Engineering a nanobody against a MafI family immunity protein

Target, a MafI family immunity protein: MERYVYLRSLITALLEDSPLTREEVIEDVRHLMSVGEEELAFYTMCSWLYEDALSITSSYYKRLVFAADELGTPESIRKLDELIEG

Starting nanobody: DVQLVESGGGLVQAGGSLRLSCAASGFTLDSDVMYWGRQAPGKGREWVSFIIVEFEIIAYASSVKGRFTISRDNAKNTLYLQMNNLKPEDTALYYCAKMKSFRRGLGPDSWGQGTQVTVSS

The site was largely helical. At the start, the nanobody's CDR2 residues Phe50, Ile52, Phe55 and Ile57 covered a mostly nonpolar patch formed by target Met1, Tyr6, Leu10 and Phe66, bordered by Ser9 and Arg63. From the framework, Trp47 lay against target Met1, Val5 and Ser9, while Lys65 formed a salt bridge with target Glu16.

All structures and binding outcomes here were computed predictions, not laboratory measurements. Numbering is sequential along each chain, without an antibody scheme, and every mutation is in the nanobody.

1. The first variant was p.Phe55Val + p.Phe102Gln. Phe55 had packed against target Phe66 and made a backbone hydrogen bond to Arg63; Phe102, in CDR3, had grazed target Tyr6 and Glu70. A large predicted gain made this the baseline. Val55 packed against target Arg63 and Phe66, Gln102 brushed target Arg3, and nanobody Arg104 and Leu106 formed backbone hydrogen bonds with target Arg3 and Met1. Shedding one or both rings may have let the loops settle.

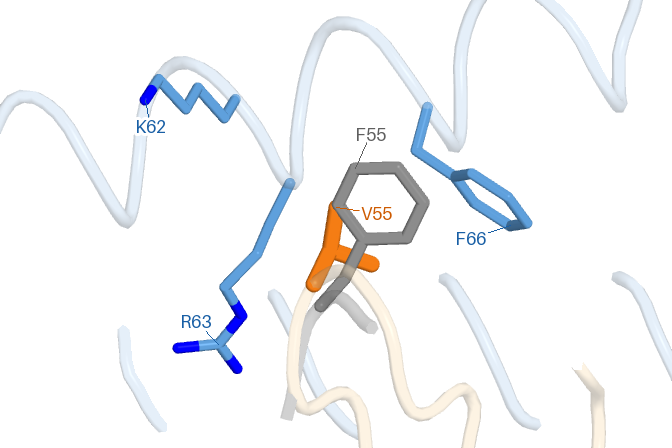
The p.Phe55Val site with target Lys62, Arg63 and Phe66 (old side chain gray, new orange, target blue). Dashes in these pictures mark polar contacts in a single prediction; the text goes by what most predictions agree on, which may be fewer bonds.

2. Next came p.Phe50Met + p.Arg103Tyr + p.Gly105Leu. Phe50 had covered target Met1, Tyr6 and Ser9, while the two CDR3 residues had skimmed the target's N-terminus. The variant ranked lower. Tyr103 reached target Arg3 and Asp69, but Met50 lacked the Met1 contact, and the backbone bonds from nanobody Arg104 and Leu106 disappeared, perhaps outweighing the additions.

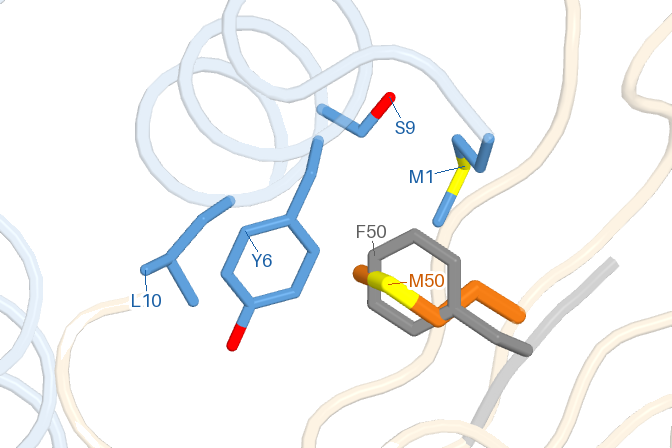
The p.Phe50Met site with target Met1, Tyr6, Ser9 and Leu10.

3. In p.Phe50Ile + p.Ile52Val + p.Glu56Asp, three CDR2 side chains shrank. Phe50 had contacted target Met1, Tyr6 and Ser9, Ile52 target Tyr6 and Phe66, and Glu56, faintly, target Arg63. This variant ranked higher and became the baseline. Ile50 kept only Met1 and Val52 only Phe66, but nanobody Val33 now met target Tyr6, and Tyr35 and Met99 met target Met1. The Arg104 and Leu106 bonds vanished here too, so the redistributed packing plausibly compensated.

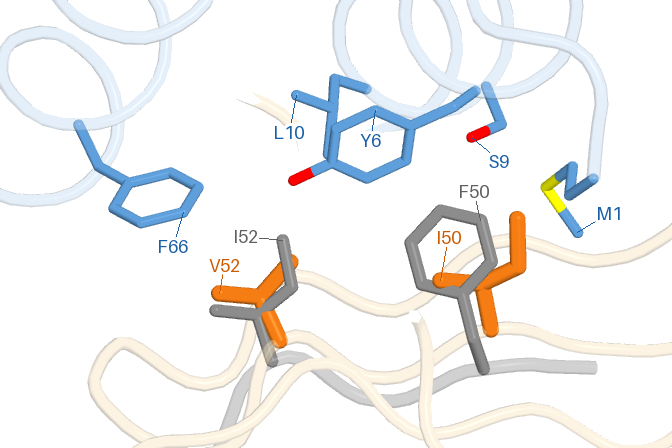
The p.Phe50Ile + p.Ile52Val sites with target Met1, Tyr6 and Phe66.

4. Variant p.Val55Tyr + p.Ile57Leu + p.Ile58Leu also altered CDR2. Val55 and Ile57 had shared target Arg63 and Phe66, with Ile57 also reaching Leu10; Ile58 had grazed target Ala13. The result was a predicted loss. Tyr55 contacted target Lys62, Arg63 and Phe66, while Leu57 lay against target Leu10 and Leu14. Reduced packing around Arg63 may have contributed.

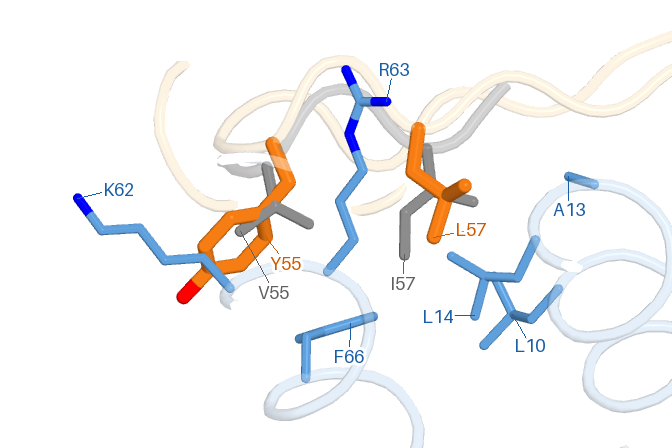
The p.Val55Tyr + p.Ile57Leu sites with target Leu10, Leu14, Arg63 and Phe66.

5. Three starting residues returned in p.Val52Ile + p.Val55Phe + p.Gln102Phe. Both valines had rested on target Phe66, and Gln102 had lightly touched target Tyr6 and Glu70. The variant ranked far lower. It had no reliable binding pose, leaving crowding by the larger side chains a conjecture.

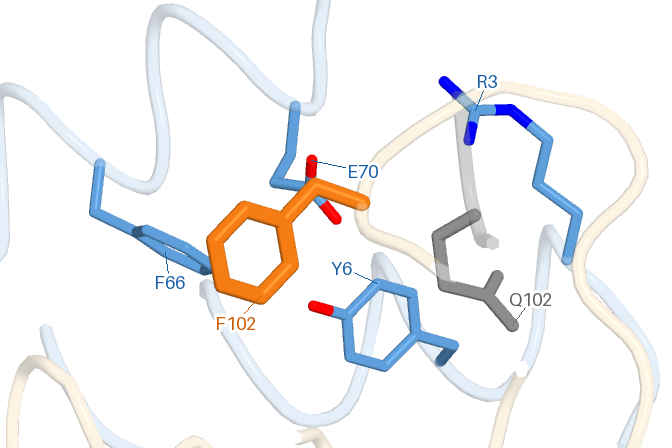
Mutation p.Gln102Phe laid onto the baseline pose, with target Arg3, Tyr6 and Glu70.

6. Before p.Tyr35Trp + p.Val55Asn + p.Asp56Met, CDR1 residue Tyr35 had packed against target Met1, Val55 against target Arg63 and Phe66, and Asp56 had grazed that arginine. A large predicted loss followed. The complex was uncertain, although polar asparagine would be expected to suit Phe66 less well than valine.

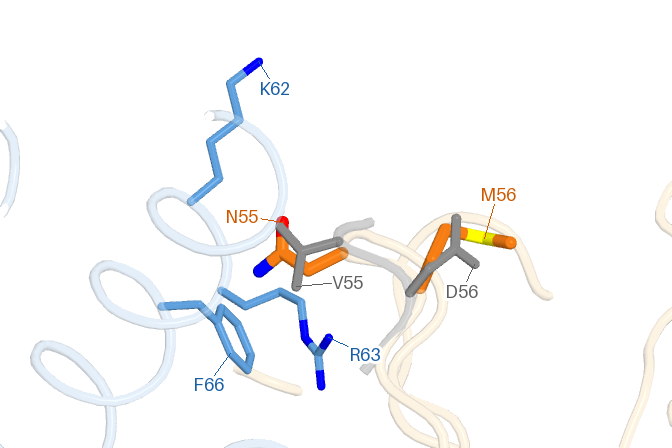
The p.Val55Asn + p.Asp56Met sites with target Lys62, Arg63 and Phe66.

7. Variant p.Tyr35Ser + p.Val52Ile + p.Arg103Asn spanned all three CDRs. Tyr35 had contacted target Met1, Val52 target Phe66, and Arg103 had formed a salt bridge with target Asp69. It ranked far lower and could not be placed confidently. Losing either the ring or the positive charge could have mattered.

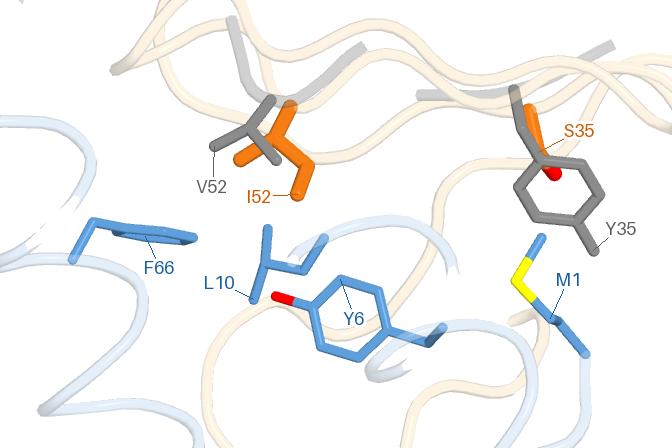
The p.Tyr35Ser + p.Val52Ile sites with target Met1, Tyr6 and Phe66.

8. The mutations p.Val33Ile + p.Met99Leu + p.Gln102Phe surrounded target Tyr6, which Val33 and Met99 had packed against and Gln102 had brushed. Met99 had also contacted target Met1. The predicted loss was large. Ile33 retained Tyr6 and Phe102 engaged target Glu2, Arg3 and Tyr6, but Leu99 made no lasting contact. Branched leucine perhaps lacked methionine's reach.

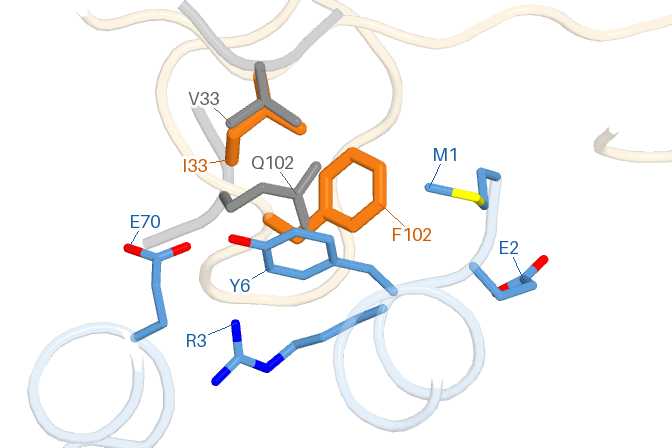
The p.Val33Ile + p.Gln102Phe sites with target Glu2, Arg3 and Tyr6.

9. The pair p.Tyr35Met + p.Val52Leu replaced residues lying against target Met1 and Phe66, respectively. It ranked far lower, with no dependable pose. Since both replacements were hydrophobic, shape probably mattered at one or both positions.

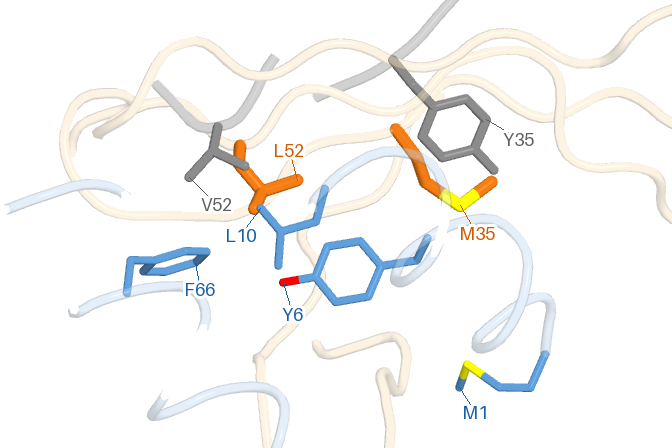
The p.Tyr35Met + p.Val52Leu sites with target Met1, Tyr6 and Phe66.

10. Variant p.Ser31Lys + p.Leu106Gly + p.Pro108Arg changed one CDR1 and two CDR3 residues, none in sustained contact with the target. It ranked higher and was carried forward as the baseline. The replacements made no sustained contact either, and nanobody Ile57 lost target Phe66. These contacts did not explain the gain; altered loop flexibility or charge might.

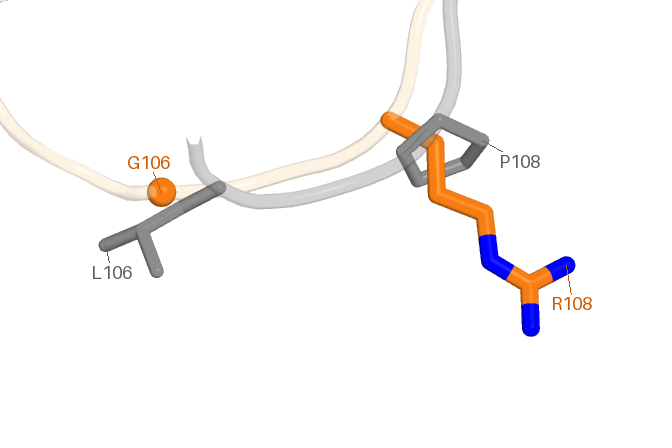
The p.Leu106Gly + p.Pro108Arg sites, with no target residue near enough to draw.

11. With p.Tyr35Ile + p.Val55Thr + p.Ala59Gly, the contacts involved were Tyr35 on target Met1, Val55 on target Arg63 and Phe66, and Ala59 on target Ser9. The prediction was a large loss. No clear pose emerged, but each mutation removed nonpolar surface, which may have weakened packing.

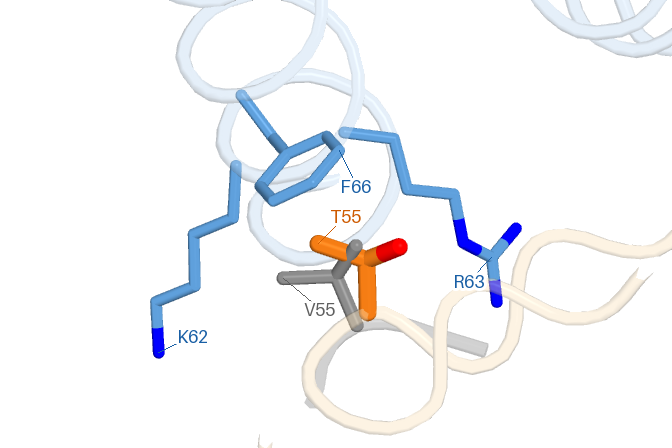
Mutation p.Val55Thr laid onto the baseline pose, with target Lys62, Arg63 and Phe66.

12. Variant p.Val55Tyr + p.Ile57Glu + p.Ile58Val revisited CDR2. Val55 had touched target Arg63 and Phe66, Ile57 target Leu10 and Arg63, and Ile58, marginally, target Ala13. It ranked far lower, and its placement was unresolved. A carboxylate beside Leu10 was a plausible liability, because burying a charge strips away its water.

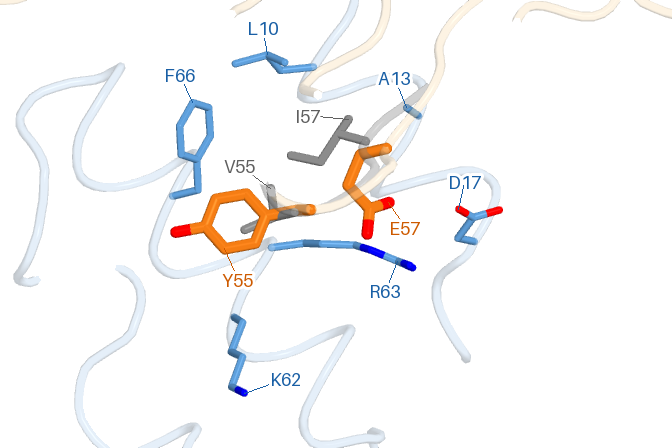
Mutations p.Val55Tyr + p.Ile57Glu laid onto the baseline pose, with target Leu10, Asp17, Arg63 and Phe66.

13. Before p.Val33Glu + p.Ile57Leu + p.Met99Asp, Val33 had rested on target Tyr6, Ile57 on target Leu10 and Arg63, and Met99 on target Met1 and Tyr6. A large predicted loss resulted, without a trustworthy pose. Two acids probably matched the nonpolar patch poorly.

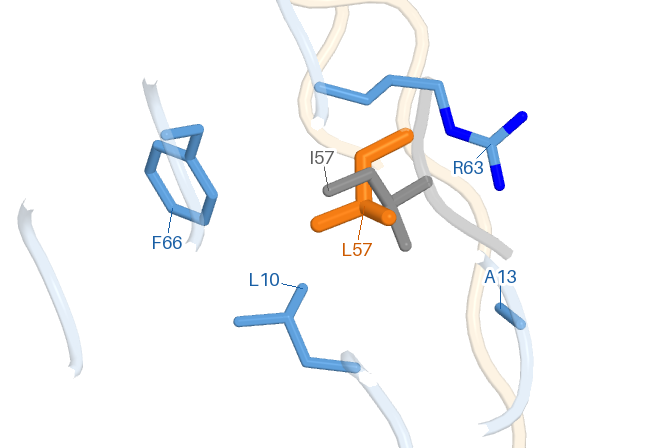
The p.Ile57Leu site with target Leu10, Ala13, Arg63 and Phe66.

14. The pair p.Arg103Pro + p.Asp109Arg concerned polar CDR3 contacts: Arg103's salt bridge with target Asp69 and Asp109's hydrogen bond to the backbone of target Met1. The variant ranked far lower and had no reliable pose. Proline cannot form that bridge, and arginine reversed the charge near the target's N-terminus; either could have been responsible.

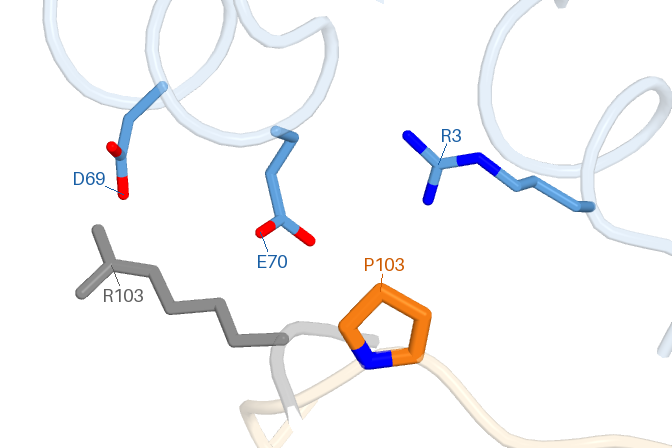
Mutation p.Arg103Pro laid onto the baseline pose, with target Arg3, Asp69 and Glu70.

15. Next was p.Tyr35Lys + p.Ile58Val + p.Arg103Leu. Tyr35 had covered target Met1, Ile58 had grazed target Ala13, and Arg103 had paired with target Asp69. The predicted loss was large and the geometry uncertain. Adding charge at a nonpolar contact while removing it from an ionic one likely mismatched the surface.

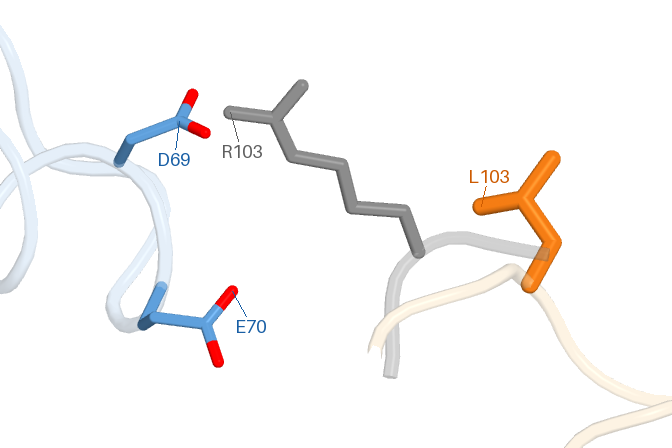
Mutation p.Arg103Leu laid onto the baseline pose, with target Asp69 and Glu70.

16. Variant p.Val55Phe + p.Met99Gly + p.Gln102Phe followed. Val55 had contacted target Arg63 and Phe66, and Met99 target Met1 and Tyr6; Gln102 by now hydrogen-bonded to target Arg3 and packed against Tyr6. It ranked far lower. Phe55 lay on target Lys62 and Phe66, and Phe102 on target Arg3 and Tyr6, while Gly99 had no stable contact. The rings apparently could not replace the lost packing and hydrogen bond.

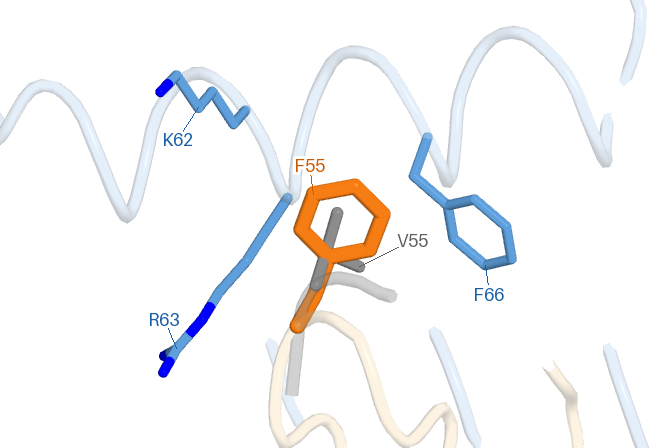
The p.Val55Phe site with target Lys62, Arg63 and Phe66.

17. In p.Val52Trp + p.Ile57Glu, the valine had sat against target Phe66 and the isoleucine against target Leu10 and Arg63. This brought a large predicted loss, with no convincing pose. Tryptophan's bulk, glutamate's charge or both may have disrupted CDR2's fit.

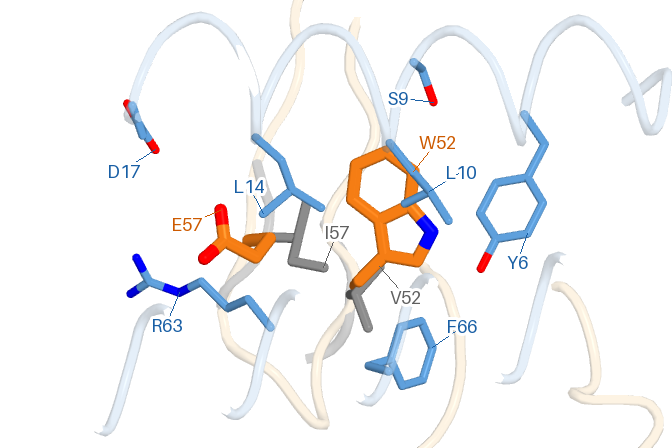
Mutations p.Val52Trp + p.Ile57Glu laid onto the baseline pose, with target Tyr6, Leu10, Arg63 and Phe66.

18. Before p.Asp56Glu + p.Ile57Leu, Asp56 had brushed target Arg63, and Ile57 had packed against target Leu10 and Arg63. The ranking was essentially unchanged, and the baseline stayed. Glu56 remained peripheral, while Leu57 kept both contacts and added target Leu14. Preserving the chemistry seemed sufficient here.

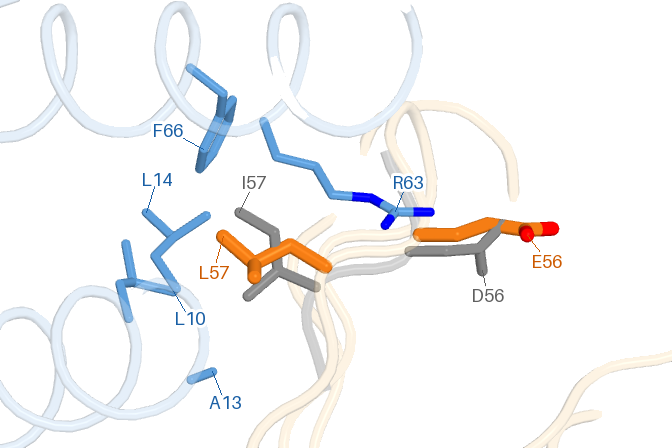
The p.Asp56Glu + p.Ile57Leu sites with target Leu10, Leu14 and Arg63.

19. Variant p.Val52Ile + p.Gln102Phe replaced the valine on target Phe66 and the glutamine engaging target Arg3 and Tyr6. It ranked far lower. Ile52 added target Tyr6 and Phe102 spread over target Glu2, Arg3 and Tyr6, but the hydrogen bond to Arg3 disappeared, as did nanobody Val55's packing against target Arg63. Extra bulk may have displaced more useful interactions.

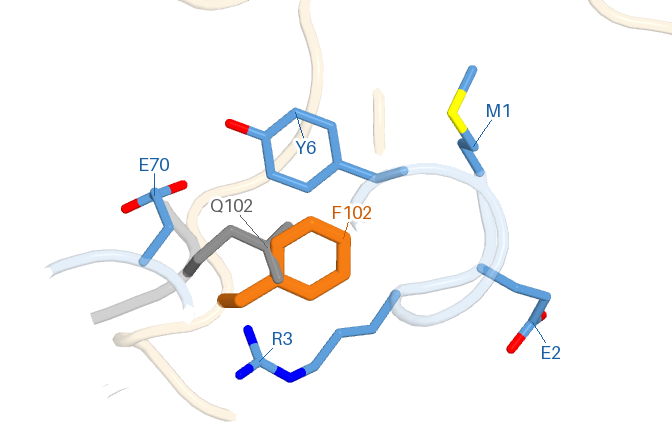
The p.Gln102Phe site with target Glu2, Arg3 and Tyr6.

The best design was variant 10, which combined the mutations of variants 1, 3 and 10. It ranked far higher than the start, and its interface was predicted with confidence.

Final nanobody: DVQLVESGGGLVQAGGSLRLSCAASGFTLDKDVMYWGRQAPGKGREWVSIIVVEVDIIAYASSVKGRFTISRDNAKNTLYLQMNNLKPEDTALYYCAKMKSQRRGGGRDSWGQGTQVTVSS

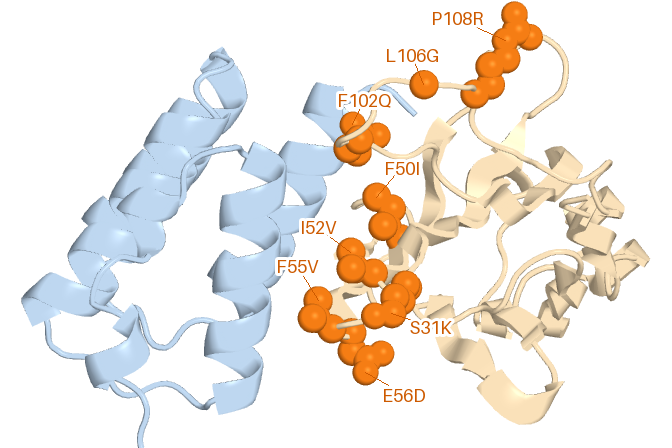
The final complex, with the target pale blue, the nanobody pale orange and side chains differing from the start as orange spheres.

The predictions favored compact aliphatic side chains in CDR2: Ile50 on target Met1, Val52 and Val55 on target Phe66, and isoleucine or leucine at 57 against target Leu10 and Arg63. Nanobody Val33, aromatic Tyr35 and flexible Met99 completed the packing around target Met1 and Tyr6, with Trp47 and Ala59 beside target Ser9.

Around this patch, the favored design paired nanobody Gln102 with target Arg3, Arg103 with target Asp69, Asp109 with the target Met1 backbone, and Lys65 with target Glu16. Trp47 and Lys65 were never varied.

Variants ranked lower when they enlarged nanobody position 52 or 55, put acids at nonpolar contacts, restored Phe102, or replaced Tyr35, Met99 or Arg103. Because mutations always came in groups, each individual preference remained an inference. Overall, the predictions favored a closely fitted hydrophobic center with matching polar partners at its rim, rather than added bulk.